The target is a 2Fe-2S ferredoxin.

Target sequence: MPKIVILPHQDLCPDGAVLEANSGETILDAALRNGIEIEHACEKSCACTTCHCIVREGFDSLPESSEQEDDMLDKAWGLEPESRLSCQARVTDEDLVVEIPRYTINHAREH

Starting minibinder sequence: QPGTKKIMKELIEKFAELYELAKKSKNGDEYKKMLAAVLKQIREVIAEQQAAKGKKAKRRKRKKQ

All structures and binding effects described here are computational predictions, and none comes from an experimental measurement.

## Mutant 1

Ile46→Leu + Lys53→Arg + Lys58→Ala ranks about level with the starting design, which remains the running best. In the binder's helix 2, Leu46 packs against target Arg56 as isoleucine did, and Arg53 keeps the salt bridge to target Glu82. Both replacements conserve the original chemistry. In helix 3, alanine gives up only a glancing contact with target Pro81. Binder Lys5 also loses its salt bridge to target Glu57.

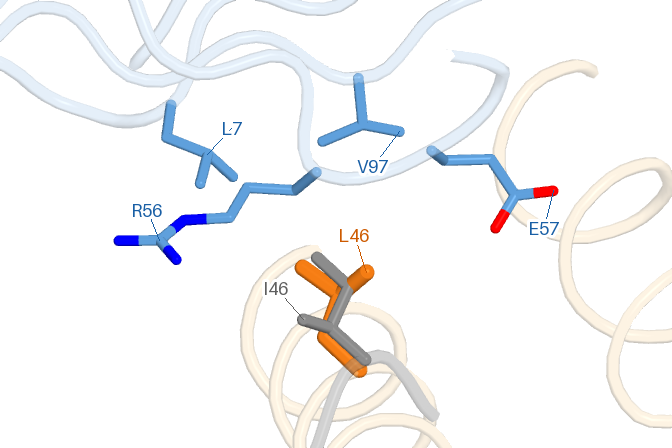
Ile46→Leu near target Leu7, Arg56, Glu57 and Val97, with the old side chain gray, the new one orange and target residues blue. Each close-up shows one of several predicted models, with close polar atoms joined by dashes; only those that persist from model to model count as bonds in the text.

## Mutant 2

Gln1→Ser + Lys40→Arg + Lys53→Arg ranks higher and becomes the running best. Neither the N-terminal residue nor position 40 in helix 2 has a steady target contact, before or after. Arg53 again pairs with target Glu82, and binder Arg62 now packs against target Asp70. Lys53→Arg also appeared in mutant 1 without a gain, so the contacts single out no cause.

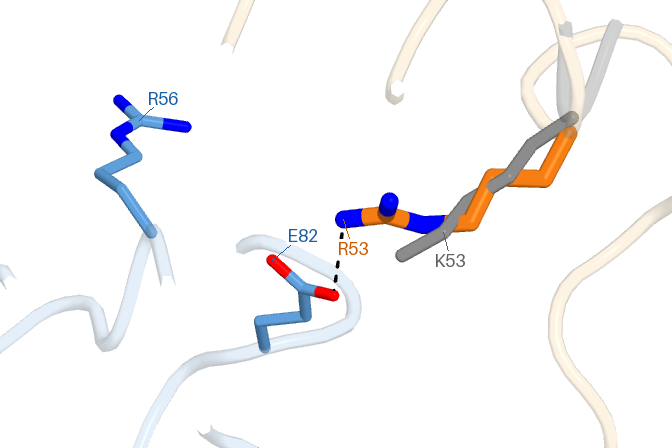
Lys53→Arg with target Arg56 and Glu82.

## Mutant 3

Ala16→Ser + Ile46→Trp + Lys58→Met ranks far lower than the running best and is dropped. In helix 1, Ala16 packed against target Lys3 and Val18, whereas the more polar serine keeps only Lys3. Trp46 still packs on target Arg56 and adds a hydrogen bond to its backbone. Met58 loses target Pro81, and binder Lys5 loses its bridge to target Glu57. Lost packing or the bulk of tryptophan could outweigh the new bond.

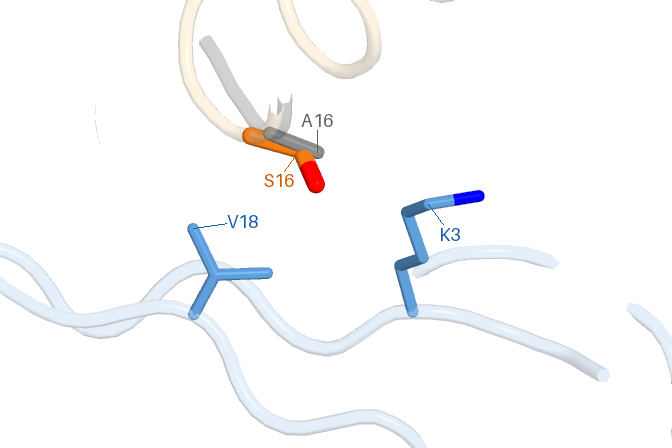
Ala16→Ser with target Lys3 and Val18.

## Mutant 4

With Asn27→Asp + Asp29→Gly + Lys61→Arg, the ranking holds steady and nothing is carried forward. Positions 27 and 29, at the entry to helix 2, stay clear of the target. In helix 3, the previously unengaged position 61 now packs on target Asp70 and bridges to Asp71 and Asp74. Binder Arg59 and Arg60 gain bridges to target Asp74 and Glu64, while Arg62 leaves Asp70. Arginine complements this acidic patch, yet the extra pairing brings no predicted benefit.

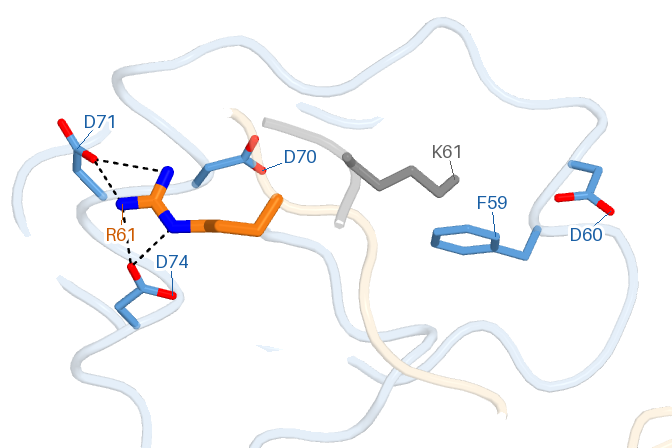
Lys61→Arg with target Phe59, Asp60, Asp70, Asp71 and Asp74.

## Mutant 5

Ala16→Tyr + Lys58→Met + Arg62→His falls far lower and is discarded. The complex can no longer be modelled reliably, so its new contacts are unknown. Previously, Ala16 sat against target Lys3 and Val18, Lys58 against Pro81, and Arg62 against Asp70 with a bridge to Asp74. A tyrosine ring may not fit where a methyl group did. However, Lys58→Met is shared with mutant 3, so position 16 cannot take sole blame.

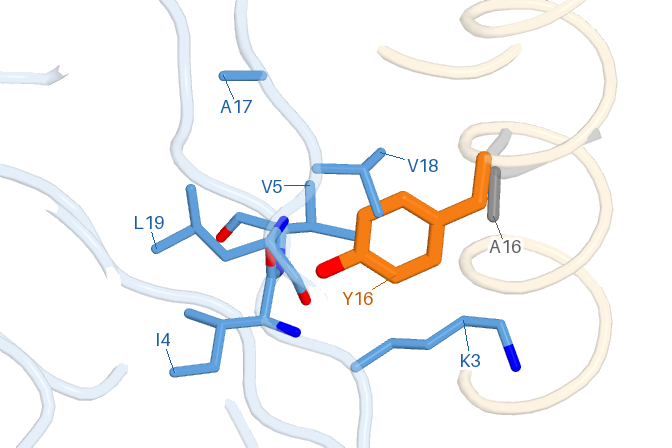
Ala16→Tyr laid onto the earlier design's pose, with target Lys3, Ile4, Val5, Ala17, Val18 and Leu19.

## Mutant 6

Glu20→Ala + Leu35→Met ranks higher, and both replacements enter the running best. Binder position 20, in helix 1, makes no steady target contact as either residue. In helix 2, Leu35 was also unengaged, but the longer, flexible methionine packs against target Asp15. That added reach may help, as may alanine's preference for helices or the removal of a negative charge near an acidic protein. Their effects are not separated.

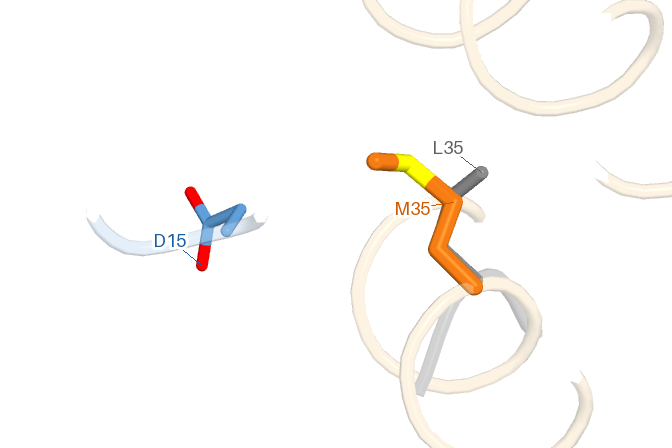
Leu35→Met with target Asp15.

## Mutant 7

Tyr19→Gln + Arg60→His makes no appreciable difference to the ranking and is not kept. In helix 1, Tyr19 packed on target Ala17 and Val18. Glutamine retains Val18 and hydrogen bonds to its backbone, while binder Phe15 picks up Ala17. In helix 3, His60 loses the bridge to target Asp60. Elsewhere, binder Lys9 gains a bridge to target Asp95 and Met35 leaves target Asp15. The gains and losses appear to cancel.

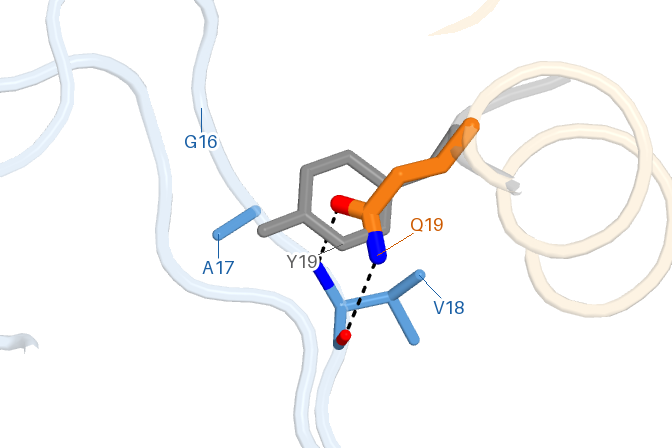
Tyr19→Gln with target Gly16, Ala17 and Val18.

## Mutant 8

Glu17→Ala + Lys23→Arg + Lys33→Arg ties with the running best, which stays in place. Binder positions 17 and 23 in helix 1 and 33 in helix 2 have no steady contact with the target in either design. Unlike mutant 6, this glutamate-to-alanine change comes with no gain, suggesting that removing negative charge is not enough in itself.

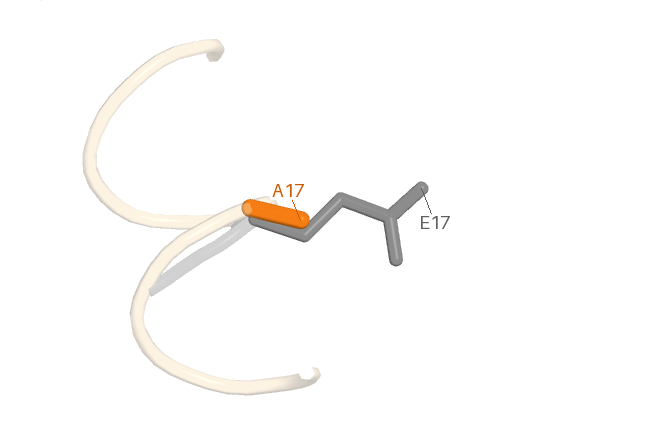
Glu17→Ala, with no target residue close enough to be drawn.

## Mutant 9

Arg43→Tyr + Ile46→Leu + Gln49→Met, all in helix 2, ranks about the same and is set aside. Arg43 only grazed target Leu7 and Pro8, whereas the tyrosine ring packs on Leu7. Leu46 stays against target Arg56. Met49, lacking glutamine's amide, trades a hydrogen bond to target Glu57 for packing. Binder Lys9 gains a bridge to target Asp95, but Ile42 loses target Val97, so the interface seems rearranged more than improved.

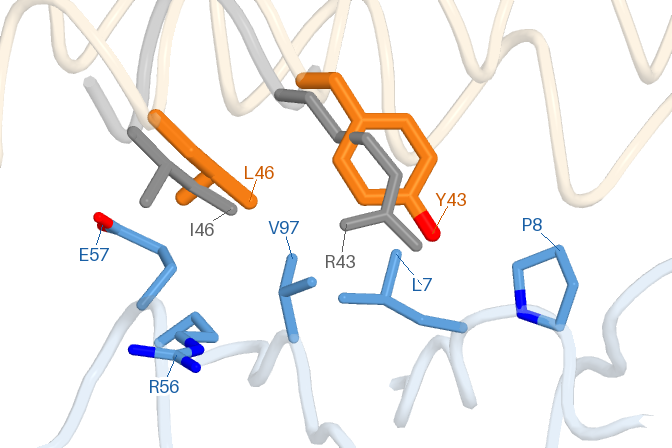
Ile46→Leu and Arg43→Tyr with target Leu7, Pro8, Arg56, Glu57 and Val97.

## Mutant 10

The ranking is essentially unchanged for Phe15→Val + Lys32→Arg + Leu39→Tyr, and the running best stands. In helix 1, Phe15 covered target Val5, Gly16 and Val18, but the smaller valine reaches only Val5. In helix 2, Arg32 preserves the bridge to target Asp15. Position 39 expands from target Pro8 to Val5, Leu7 and Gly16 as well, and hydrogen bonds to the backbone of Ile6 and Ala17. Its ring may compensate for the missing phenylalanine. Binder Arg43 gains contacts with target Leu7 and Glu99, while binder Met35, Ile42 and Gln49 lose theirs.

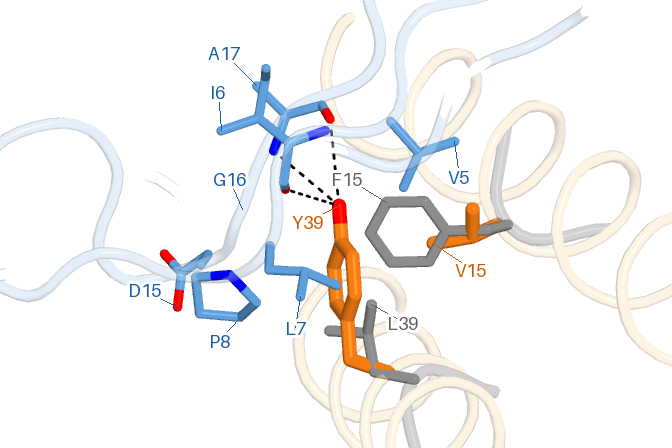
Leu39→Tyr and Phe15→Val with target Val5, Ile6, Leu7, Pro8, Asp15, Gly16 and Ala17.

## Mutant 11

Ala57→Lys + Lys61→Arg + Arg62→Tyr ranks neither higher nor lower and is not adopted. Binder Lys57, in the loop before helix 3, newly brushes target Pro81. Arg61 again engages target Asp70, Asp71 and Asp74. Tyr62 turns a faint contact with target residues 64 to 67 into packing on Ser66 and Glu67, with a backbone hydrogen bond to Asp70. As in mutant 4, a better-connected tail yields no predicted advantage.

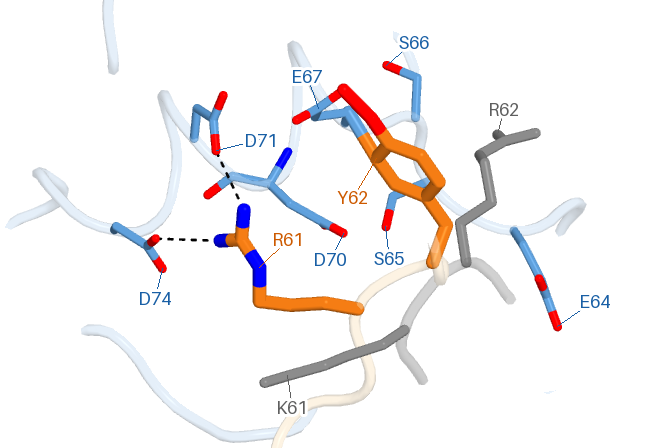
Arg62→Tyr and Lys61→Arg with target Glu64, Ser65, Ser66, Glu67, Asp70, Asp71 and Asp74.

## Mutant 12

Lys5→Tyr + Ile12→Tyr + Arg60→Asn ranks lower and is rejected. Neutral residues at binder positions 5 (helix 1) and 60 (helix 3) remove salt bridges to target Glu57 and Asp60. In helix 1, Ile12 packed among target Lys3, Val5, Asp95 and Val97. Tyrosine hydrogen bonds to Asp95 but loses Lys3. Binder Ile42 and Gln49 also lose their contacts, though Arg43 gains target Glu99. The larger ring may disturb the fit, and the lost charges may contribute.

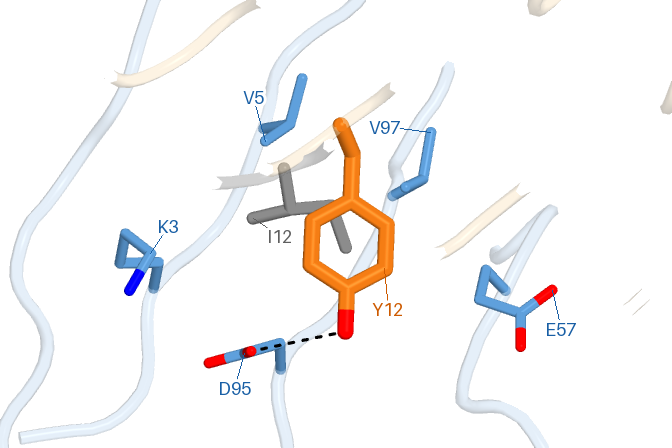
Ile12→Tyr with target Lys3, Val5, Glu57, Asp95 and Val97.

## Mutant 13

Arg43→Tyr + Gln50→Arg + Lys58→Arg lands level with the running best and does not displace it. Tyr43 again packs on target Leu7 as binder Ile42 loses target Val97. In helix 2, Gln50 only skimmed target Arg56 and Glu82. Arginine bridges to target Glu80 but approaches the like-charged Arg56, so attraction and repulsion may offset each other. Arg58 settles more fully against target Pro81.

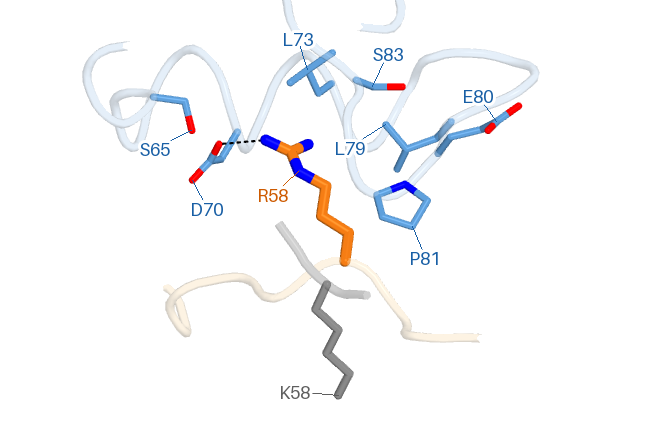
Lys58→Arg with target Ser65, Asp70, Leu73, Leu79, Glu80, Pro81 and Ser83.

## Mutant 14

Ile12→Leu + Ile46→Tyr + Ala57→Leu ranks far lower, leaving the running best as it is. Leu12 keeps target Val5 and Val97 but loses Lys3 and Asp95. Tyr46 remains on target Arg56 and hydrogen bonds to Glu82, while the loop residue Leu57 gains target Pro81. Leucine branches farther from the backbone than isoleucine, which may matter at position 12. Alternatively, position 46 may accommodate rings poorly, as mutant 3 suggested.

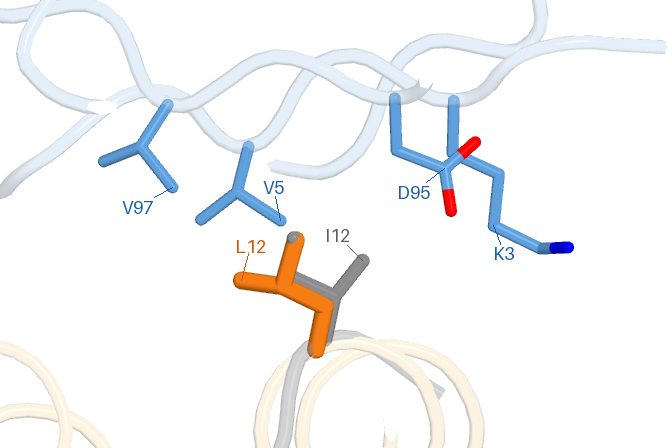
Ile12→Leu with target Lys3, Val5, Asp95 and Val97.

## Mutant 15

Lys32→His + Ile46→Glu + Arg59→Tyr comes out lower and is not retained. His32 still packs on target Asp15, but this mostly neutral side chain forms no salt bridge. Glu46 packs on target Arg56 while bringing negative charge close to Glu82. In helix 3, Tyr59 loses arginine's bridges to target Asp70 and Asp74. Each replacement plausibly worsens the electrostatic match to the target.

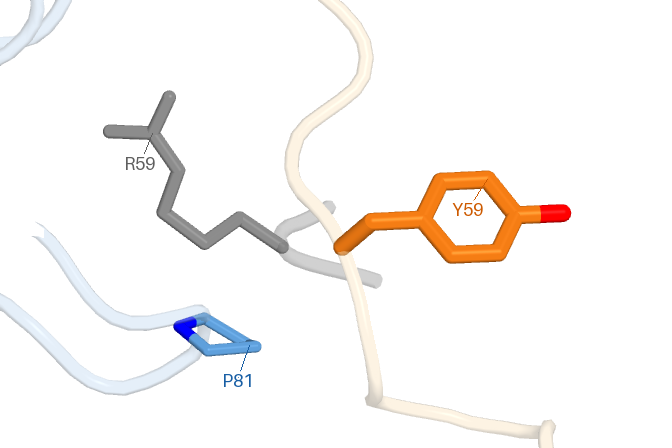
Arg59→Tyr with target Pro81, the old binder laid onto the new pose.

## Mutant 16

Ile46→Leu + Lys58→Ala + Lys64→His leaves the ranking where it was and is not taken forward. Leu46 once more preserves the packing on target Arg56. Ala58 gives up a marginal contact with target Pro81, and binder position 64, in the terminal loop, is unengaged either way. Together with mutants 1 and 9, this suggests that either aliphatic residue suits position 46.

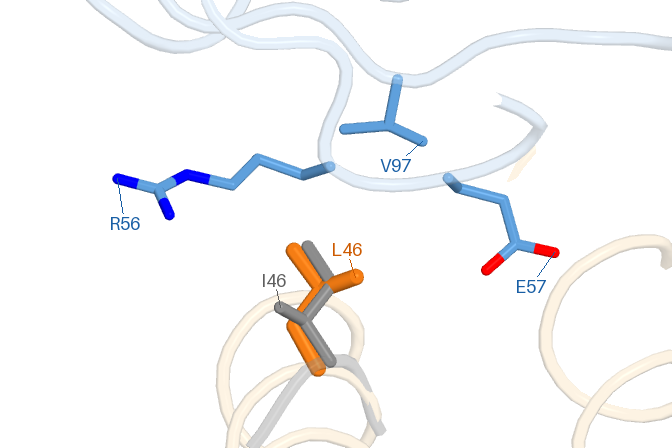
Ile46→Leu with target Arg56, Glu57 and Val97.

## Mutant 17

For Ile12→Tyr + Phe15→Asn, the ranking is far lower, and the running best is kept. The binder shifts on the target. Tyr12 now packs on target Glu57 and Val97, abandoning Lys3, Val5 and Asp95, while the small, polar Asn15 scarcely reaches Val5 and Val18. Binder Met8 and Ala16 lose their packing, and Tyr19 takes up target Lys3 and Glu20. Changing both hydrophobic residues probably removes what holds helix 1 in register.

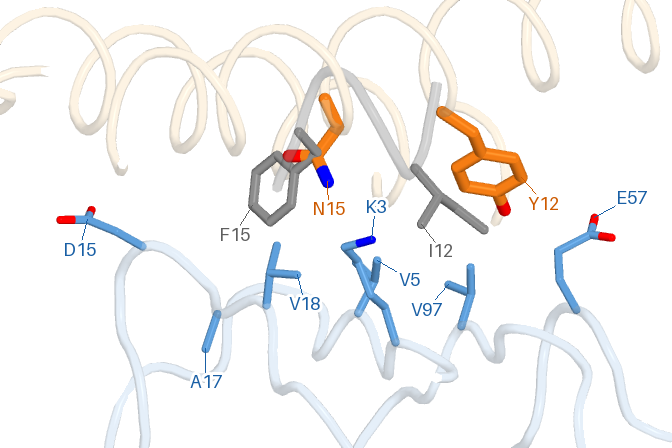
Ile12→Tyr and Phe15→Asn with target Lys3, Val5, Asp15, Ala17, Val18, Glu57 and Val97.

## Mutant 18

Gly28→Pro + Arg43→Tyr + Lys55→Arg ranks higher and takes over as the running best. Tyr43 packs on target Leu7 where arginine made only light contact, and binder Ile42 again loses target Val97. Position 28, at the start of helix 2, and loop position 55 remain without steady target contacts. Because Arg43→Tyr brought no gain in mutants 9 and 13, the other replacements may matter. Proline could stiffen the start of the helix, but the contacts do not settle this.

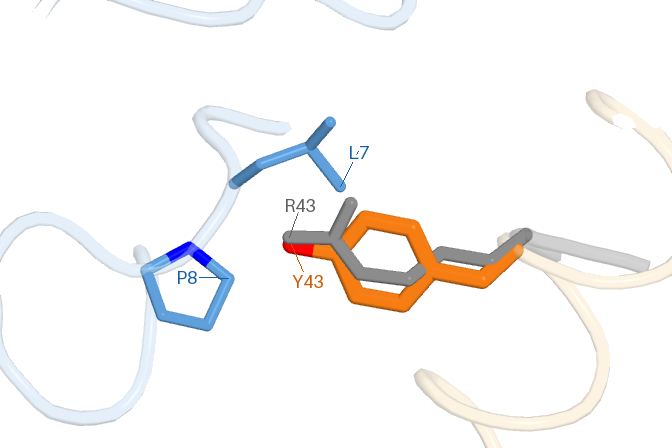
Arg43→Tyr with target Leu7 and Pro8.

## Mutant 19

Ile12→Glu + Arg60→Glu ranks far lower and is discarded. The binder adopts a different pose. Glu12 packs on target Lys3 and Val18 and bridges to Lys3, but it leaves Val5, Asp95 and Val97 and approaches the like-charged target Glu20. Binder position 60 has no steady contact in either design. Placing a carboxylate on a hydrophobic patch is the likelier cause, although the charge reversal in the tail may add to it.

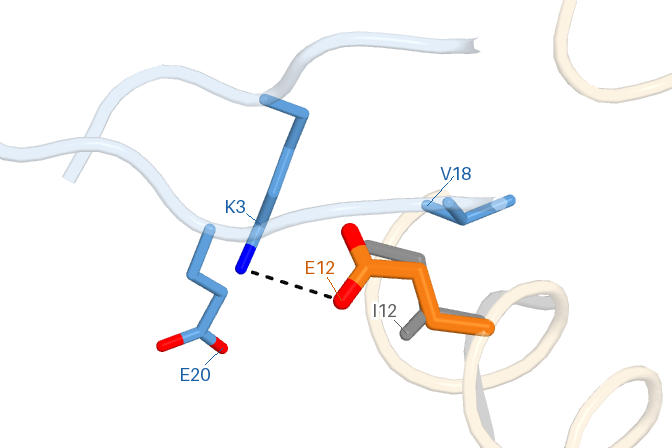
Ile12→Glu with target Lys3, Val18 and Glu20, the old binder laid onto the new pose.

## The final design

Mutant 18 is the best design overall, ranking far higher than the start with a confidently predicted interface. It carries Gln1→Ser + Glu20→Ala + Gly28→Pro + Leu35→Met + Lys40→Arg + Arg43→Tyr + Lys53→Arg + Lys55→Arg.

Final sequence: SPGTKKIMKELIEKFAELYALAKKSKNPDEYKKMMAAVLRQIYEVIAEQQAARGRKAKRRKRKKQ

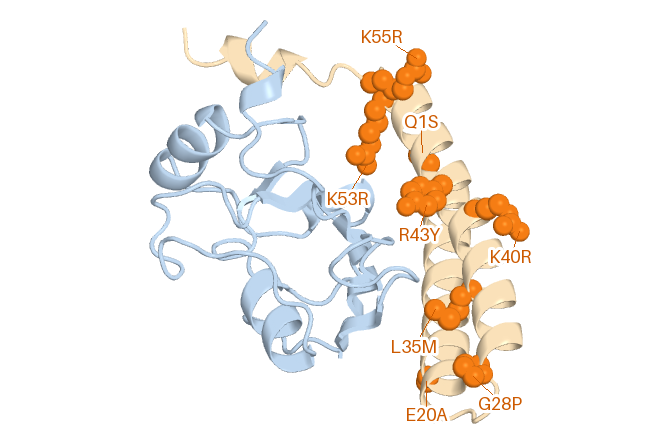
The whole final complex, with the target pale blue, the binder pale orange and side chains that differ from the start as orange spheres.

## What this target wants

The predictions favor a closely fitted hydrophobic face on binder helix 1, laid across the target strands bearing Lys3, Val5, Val18 and Val97. Keep isoleucine at position 12, since every mutant with leucine, tyrosine or glutamate there ranks lower, though always alongside other replacements. Position 16 appears to need the small, nonpolar alanine. Phenylalanine suits position 15, where valine is tolerated in a mutant that also carries Tyr39. Binder Met8 and Tyr19 flank this core, with glutamine an apparent alternative at 19.

On helix 2, the favored arrangement puts Met35 against target Asp15, Leu39 against Pro8, Tyr43 against Leu7, and isoleucine or leucine at 46 against Arg56. Mutants with an aromatic or acidic residue at 46 all rank lower.

Around this packing, the predictions favor partners for the target's acids: binder Lys5 for Glu57 and Glu94, lysine or arginine at 32 for Asp15 and at 53 for Glu82, and Gln49 hydrogen bonding to Glu57. Avoid stripping several such positive charges at once or placing new charges beside like ones. Extra contacts from helix 3 bring no clear gain in predicted binding, and a new hydrogen bond or salt bridge does not appear to make up for a disturbed core.